# Nanobody designs against a heavy metal-binding protein

The target is a heavy metal-binding protein from Pseudomonadota.

Target sequence: MTHAELSIQGMTCQHCVAAVEKALRKIPEVQSVIVQLDTQSATVEGTSLNPETLIQAIEEEGYTAQAR

Starting nanobody, numbered sequentially along the chain: QVQLQESGGGLVQAGGSLRLSCAASGNSVSDYVMGWYRQAPGKEREFVAGIYEDTTRYADSVKGRFTISRDNAKNTVYLQMNSLKPEDTAVYYCAARSVDTDYMYWGQGTQVTVSS

In silico complex, binder last:
């Protein structure tokens, strides 16, 4: 998987967006991250992405997430 | 800005081993998500291995054969490649990315050729 879209629940401000972006960027196989407050979503690009790894990183920040 | 220089590539027989080094300057490797990527002729560049803090990640095709490591005192990242296969033939690139941006800093690459 080179492209993943995730729905995220619990983001209420731009500080939340920055925290989620940083958490996803800590994953070495991730190359690009866009987190959007208005759509409550993240778009992630990379190589050999595993949706469970992405979801777990978001959940460790205190949110919930599902692959779209 | 971090600057990266790979070394250790070469010609090796299938089943053999090589160790690649990526010497960094300008900034500490500990500040970055450090990775190894490779590009075979006619293919897109692909992720091989990465390290950030205590976390390492590997592409499925290299798990159990390749090991990434970091030596902060030498400001260097290594890729130990064991049980090499002809399919591992590629230019290997070192990369650095901070957790605050999507920008990737790249080395110039080192050729690894695995003969059967």
């Amino acid at each position: 998987m080179t492209h993943a879209e995730l729905s995220i629940q619990g983001m209420t401000c731009q500080h939340c967006v920055a925290a989620v972006e940083k958490a996803l960027r800590k994953i070495p196989e991730v190359q690009s991250v866009i987190v959007q407050l208005d759509t409550q979503s993240a778009t992630v690009e990379g190589t050999s992405l595993n949706p469970e790894t992405l979801i777990q990183a978001i959940e460790e920040e205190g949110y919930t997430a599902q692959a779209r | 800005q971090v600057q990266l220089q790979e070394s250790g590539g070469g010609l090796v027989q299938a089943g053999g081993s090589l160790r690649l080094s990526c010497a960094a300057s300008g900034n500490s490797v500990s500040d970055y998500v450090m990775g190894w990527y490779r590009q075979a002729p006619g293919k897109e560049r692909e992720f091989v291995a990465g390290i950030y803090e205590d976390t390492t990640r590997y592409a499925d095709s290299v798990k159990g054969r390749f090991t990434i490591s970091r030596d902060n005192a030498k400001n260097t990242v290594y890729l130990q490649m064991n049980s090499l296969k002809p399919e591992d033939t590629a230019v290997y690139y070192c990369a650095a990315r901070s957790v605050d941006t999507d920008y990737m800093y790249w080395g110039q690459g080192t050729q690894v050729t695995v003969s059967s």

All structures and binding outcomes here are computer predictions, not measurements.

## 1. Gly50 to Trp

The binder's Gly50, in CDR2, only grazes target Pro28. With Trp there, the modelled interaction is far weaker than for the starting design, which remains the running best. The model cannot place the mutant reliably, perhaps because the indole crowds the space Pro28 needs.

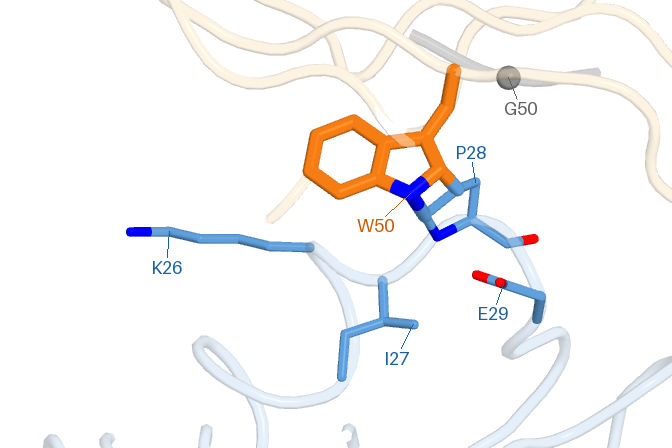
Gly50 to Trp near target Pro28 and Glu29, with the old residue gray, the new one orange and target residues blue. Each close-up shows one of several predicted models, with close polar atoms joined by dashes; the text follows the consensus of the predictions, so the two can differ.

## 2. Asp102 to Tyr

In CDR3, Asp102 forms a salt bridge with target Arg25, rests against Ser32, and hydrogen-bonds to Ser32 and the target's Val33 backbone. The edit weakens the modelled interaction sharply. No dependable pose emerges; a rigid ring may fit poorly here while also giving up the charge pairing.

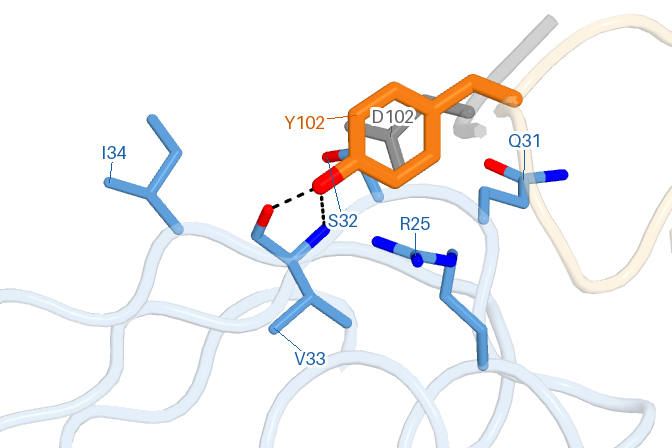
Asp102 to Tyr beside target Arg25, Ser32 and Val33.

## 3. Gly50 to Arg, Arg97 to Pro

Gly50 lies at the edge of target Pro28. Arg97, in CDR3, leans on target Arg25 and hydrogen-bonds to the backbone of Arg25, Ile27 and Val30. The modelled interaction becomes much weaker, with no trustworthy pose. Proline cannot donate those bonds, though either edit could be responsible.

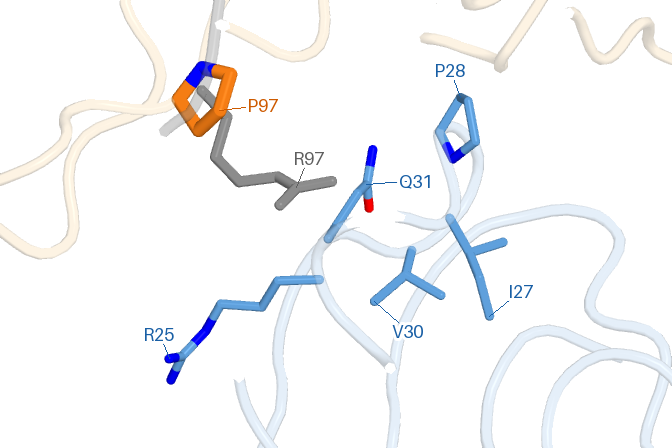
Arg97 to Pro, overlaid on the earlier pose, with target Arg25, Ile27 and Val30.

## 4. Gly50 to Thr, Val99 to Phe

Alongside Gly50's faint contact with target Pro28, this mutant alters CDR3's Val99, which sits against Lys22, Arg25 and Lys26 at the end of a target helix. A large drop in the modelled interaction follows. The pose is uncertain, and added bulk at either site might explain it.

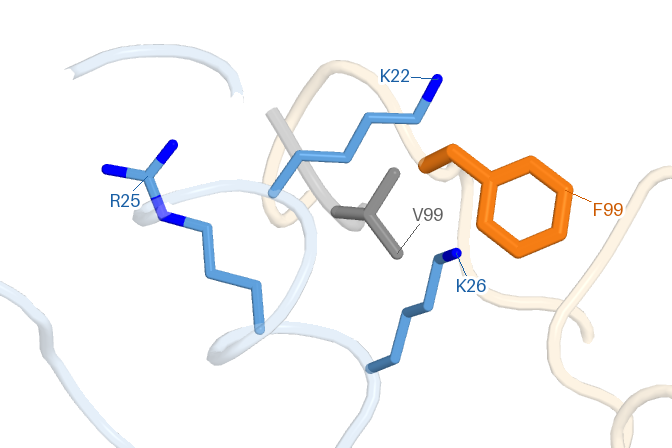
Val99 to Phe among target Lys22, Arg25 and Lys26.

## 5. Tyr52 to Asp, Val99 to Tyr

Tyr52, in CDR2, lies along target Lys26, while Val99 touches Lys22, Arg25 and Lys26. Together the edits leave the modelled interaction far weaker and the placement unresolved. Asp could pair with lysine in principle, but losing one ring or squeezing in another may outweigh that.

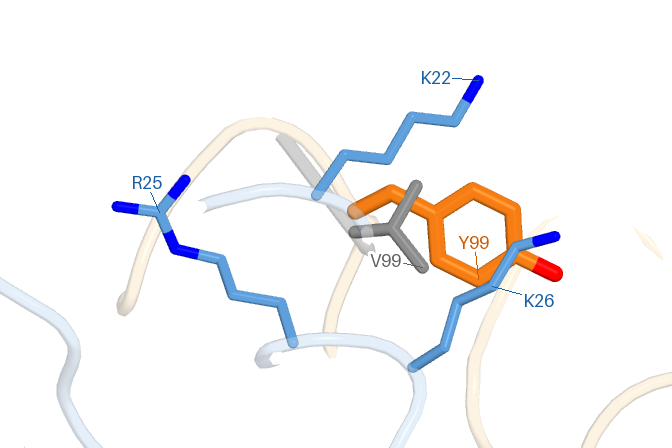
Val99 to Tyr with target Lys22, Arg25 and Lys26.

## 6. Thr101 to Gly

Thr101, in CDR3, hardly reaches target Arg25. The modelled interaction weakens when it becomes Gly. The marginal contact persists, but neighbouring Asp102 loses its hydrogen bond to target Ser32, suggesting that Thr101 helps shape the loop.

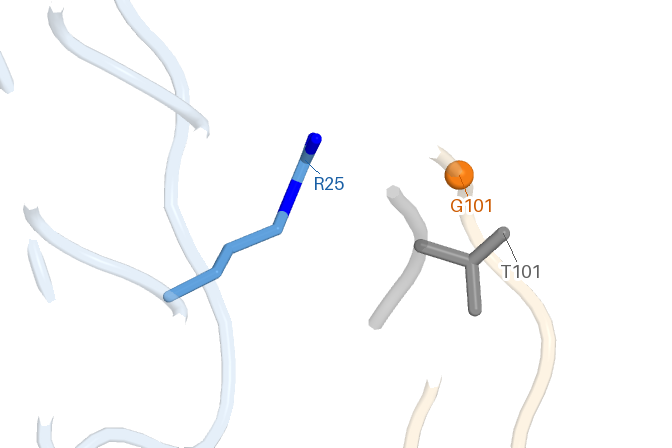
Thr101 to Gly near target Arg25.

## 7. Val33 to Gly, Arg97 to Tyr

The binder's Val33, in CDR1, presses against target Pro28, and Arg97 bonds to the target backbone around it. This pair makes the modelled interaction much weaker, and no credible pose results. Lost nonpolar contact and lost hydrogen bonds are both plausible causes.

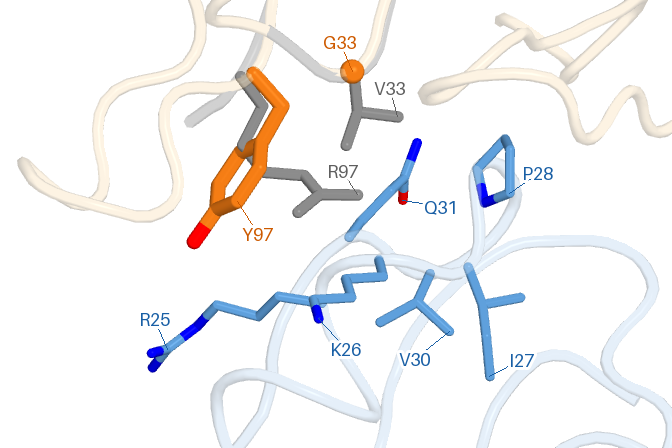
Arg97 to Tyr and Val33 to Gly, overlaid on the earlier pose, around target Arg25, Ile27, Pro28 and Val30.

## 8. Arg57 to Leu

Arg57, in CDR2, covers target Pro28 and Glu29, with a salt bridge to Glu29 and a hydrogen bond to Thr53. With Leu, the modelled interaction falls off steeply and the binder has no well-defined position. A purely nonpolar side chain probably leaves Glu29 short of a polar partner.

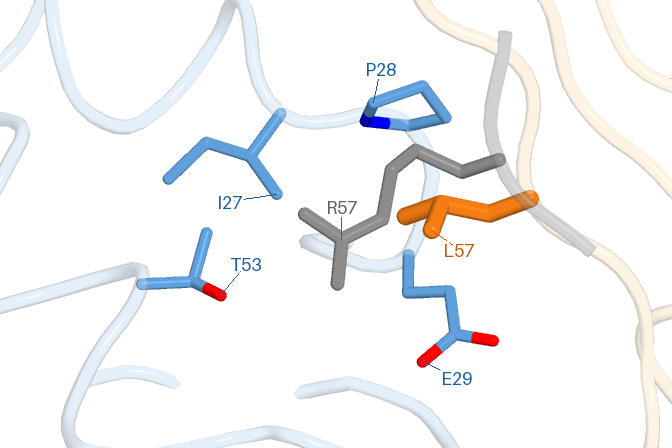
Arg57 to Leu with target Pro28, Glu29 and Thr53.

## 9. Asp100 to Glu

Asp100, in CDR3, hydrogen-bonds through its backbone to target Arg25. Lengthening it to Glu weakens the modelled interaction. Glu100 keeps that bond and reaches target Lys22 for a salt bridge, and framework Phe47 picks up target Thr47. However, Asp102 loses its bond to target Ser32, so the new pairing may pull the loop out of position.

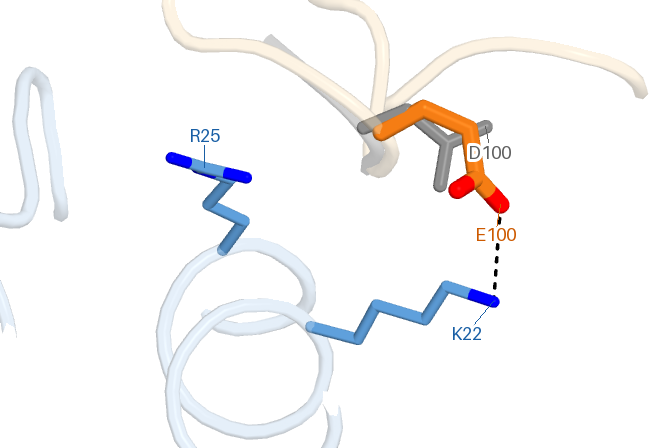
Asp100 to Glu beside target Lys22 and Arg25.

## 10. Thr101 to Val

This edit swaps a hydroxyl for a methyl on a residue that just brushes target Arg25. The modelled interaction comes out weaker. Val101 is equally peripheral, and binder Tyr37, Arg97 and Met104 now meet target Gln31, but Asp102's salt bridge to Arg25 disappears. As with Gly, the cost seems to fall on the neighbour.

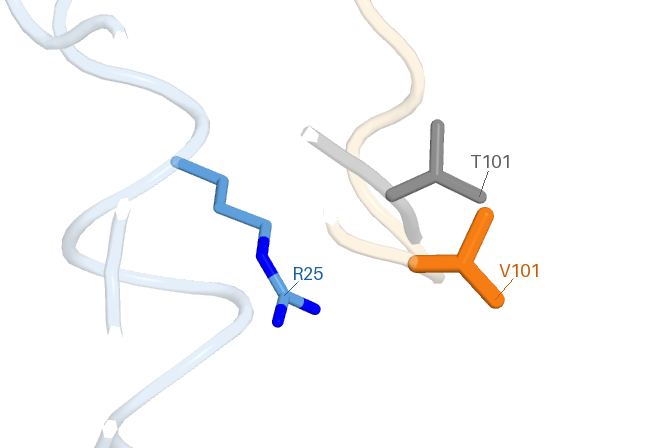
Thr101 to Val near target Arg25.

## 11. Arg57 to Tyr, Asp102 to Leu

Both old residues form salt bridges, Arg57 with target Glu29 and Asp102 with target Arg25. Replacing them yields a weaker modelled interaction, so the starting design is still the running best.

Tyr57 lies against target Ile27 and Pro28, and Leu102 against Arg25 and Gln31. Arg97 gains contact with Pro28, including a backbone hydrogen bond, but no longer leans on Arg25, while Val99 leaves Arg25 and Lys26. The lost Glu29 pairing may matter, though the edits cannot be separated.

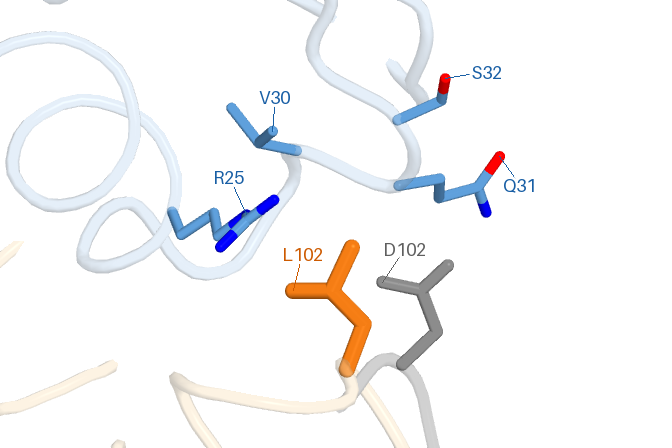
Asp102 to Leu, with the old binder overlaid on the new pose, near target Arg25 and Gln31.

## 12. Asp102 to Met

Here Asp102 alone changes, giving up its polar links to target Arg25, Ser32 and Val33. The modelled interaction gets stronger, and this mutant becomes the running best.

Met102 nestles against target Arg25, Val30 and Gln31, and Arg57 settles against Thr53. Arg97 stops leaning on Arg25, and Val99 comes away from Arg25 and Lys26. A flexible nonpolar chain apparently fits where the stiff Tyr ring does not, well enough to replace a salt bridge.

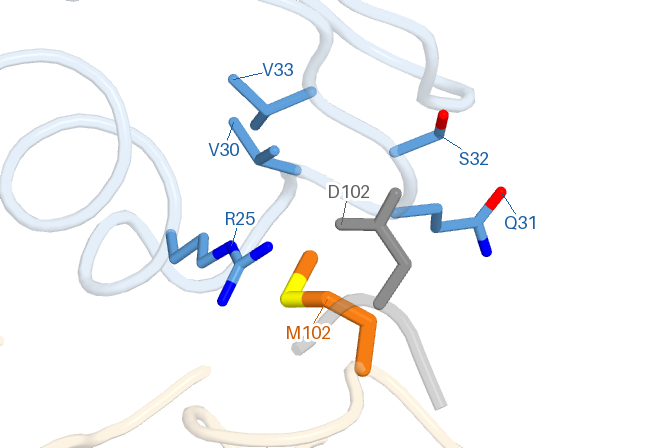
Asp102 to Met with target Arg25, Val30, Gln31 and Ser32.

## 13. Gly50 to Thr, Tyr52 to Arg

In the Met102 design, Gly50 skims target Pro28 and Tyr52 rests on Lys26. The modelled interaction is far weaker after these edits, with no convincing pose. Arg52 might repel Lys26, or Thr50 might crowd Pro28.

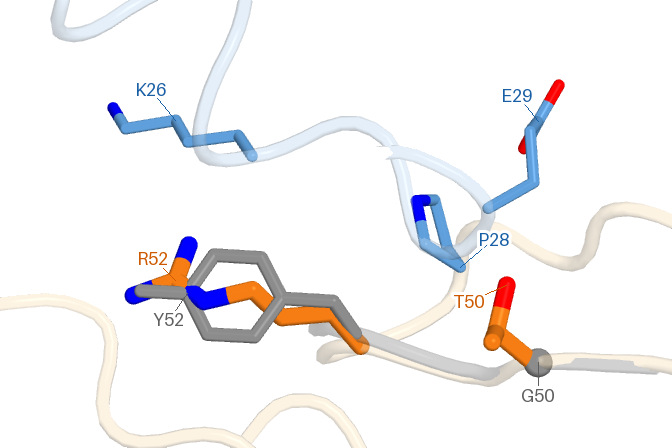
Tyr52 to Arg and Gly50 to Thr, overlaid on the earlier pose, near target Lys26 and Pro28.

## 14. Ala59 to Gln, Asp100 to Asn

Ala59, in CDR2, scarcely meets target Ser48, and Asp100's backbone bonds to target Arg25. The pair strengthens the modelled interaction and joins Met102 in the running best.

Gln59 has no persistent target contact. Asn100 retains the backbone bond, and Val99's backbone now bonds to Arg25 too. The loop may be better seated, but neither edit can be credited alone.

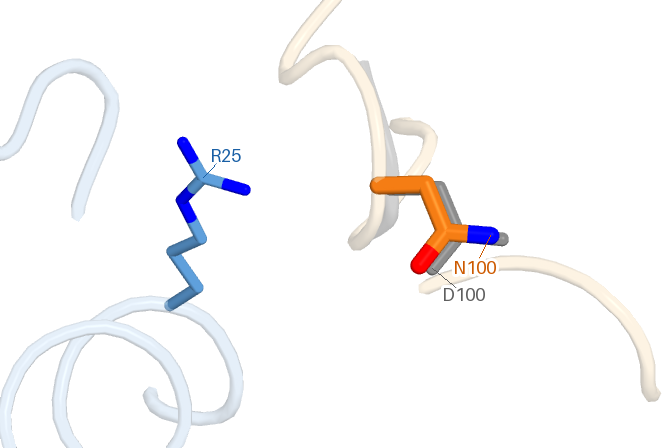
Asp100 to Asn beside target Arg25.

## 15. Thr56 to Ile, Arg57 to His

Thr56, in CDR2, makes no lasting target contact. Arg57 touches target Pro28, Glu29 and Thr53, bridging to Glu29 and hydrogen-bonding to Thr53. The modelled interaction grows stronger, and both edits enter the running best.

Ile56 also stays clear of the target. His57 covers Pro28 and Glu29 and hydrogen-bonds to Glu29, while binder Thr55 gains contact with Pro28. A shorter polar partner for Glu29 may let CDR2 sit closer, although Ile56 could contribute indirectly.

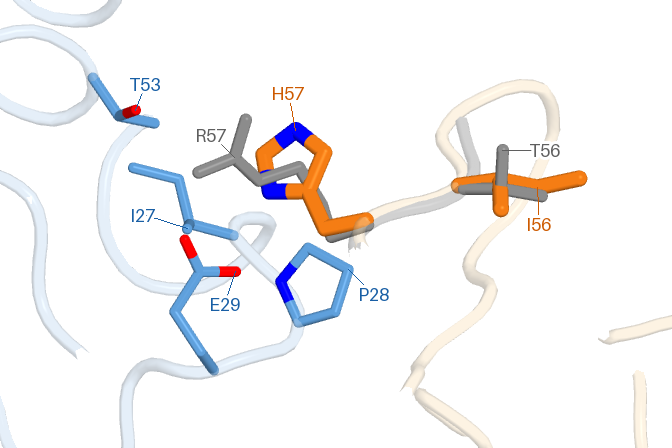
Arg57 to His and Thr56 to Ile near target Pro28, Glu29 and Thr53.

## 16. Arg97 to Lys, Thr101 to Glu

Arg97 bonds to the backbone of target Arg25, Ile27 and Val30, while Thr101 lies just within reach of Arg25. The result is a much weaker modelled interaction, so the running best stands.

Lys97 preserves those bonds and leans on Arg25, and Glu101 remains peripheral. Binder Val33, Tyr37 and Val99 gain contacts with target Lys26, Gln31 and Lys22, respectively. Yet Asn100 and Met102 lose their hold on Arg25, and Phe47 leaves target Ser48. Either edit may have shifted CDR3.

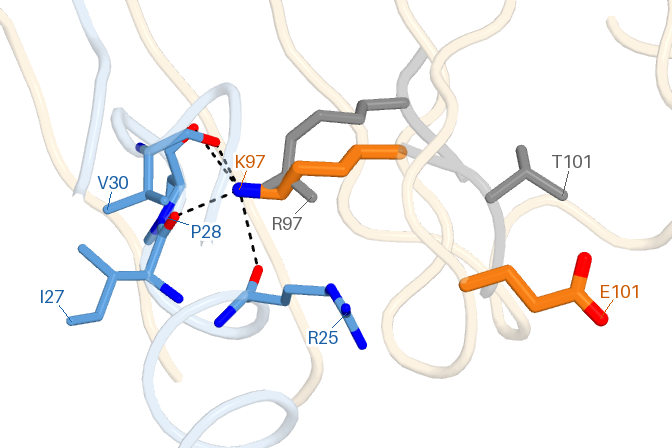
Arg97 to Lys and Thr101 to Glu with target Arg25, Ile27 and Val30.

## 17. Tyr52 to His

Tyr52's ring lies against target Lys26. With His, the modelled interaction gets weaker, and the edit is not kept. His52 still touches Lys26, so the contacts do not explain the loss; the smaller ring may cover the lysine less well.

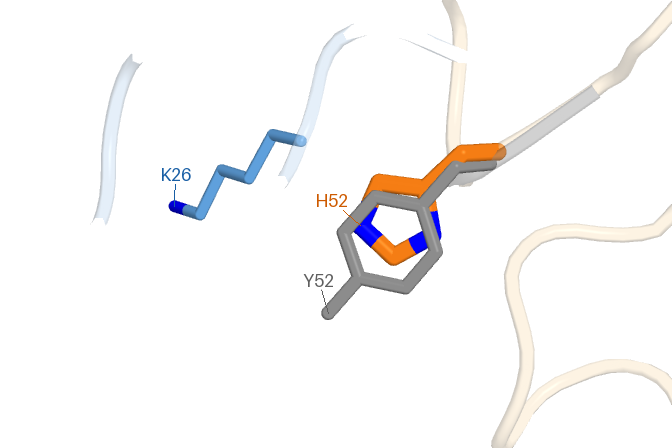
Tyr52 to His against target Lys26.

## What the predictions favor

The best design overall is mutant 15, which carries Ile56, His57, Gln59, Asn100 and Met102. Its modelled interaction is far stronger than the starting design's, and its interface is predicted with confidence.

Final sequence: QVQLQESGGGLVQAGGSLRLSCAASGNSVSDYVMGWYRQAPGKEREFVAGIYEDTIHYQDSVKGRFTISRDNAKNTVYLQMNSLKPEDTAVYYCAARSVNTMYMYWGQGTQVTVSS

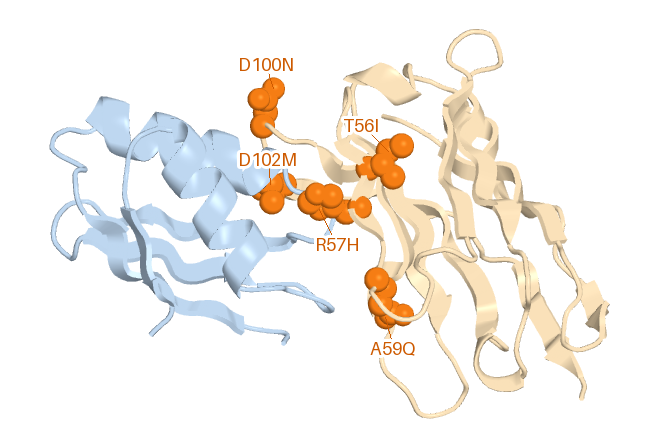
The final complex, with the target pale blue, the binder pale orange and side chains that differ from the start as orange spheres.

The predictions favor a close fit around the target's Pro28 loop. Binder Val33, Phe47, Thr55 and His57 surround the proline, and Phe47 also reaches target Glu29, Thr47 and Ser48. Binder position 57 appears to need a polar partner for Glu29, with His serving in the company of Ile56. Tyr is preferred at 52, against target Lys26.

In CDR3, the favored arrangement has Arg97 bonding to the target backbone, the backbones of Val99 and Asn100 holding target Arg25, and a flexible nonpolar Met102 against Arg25, Val30 and Gln31. Thr101 seems worth keeping for loop shape despite its minimal contact.

The models disfavor Trp at binder position 50, Leu at 57, Glu at 100 and Tyr at 102. Smaller additions at 50, rings at 99 and replacements for Arg97 also look risky, though they appear only in paired edits. Salt bridges are no guarantee here: the one added to target Lys22 accompanies weaker predicted binding, and the best design does without those it starts with.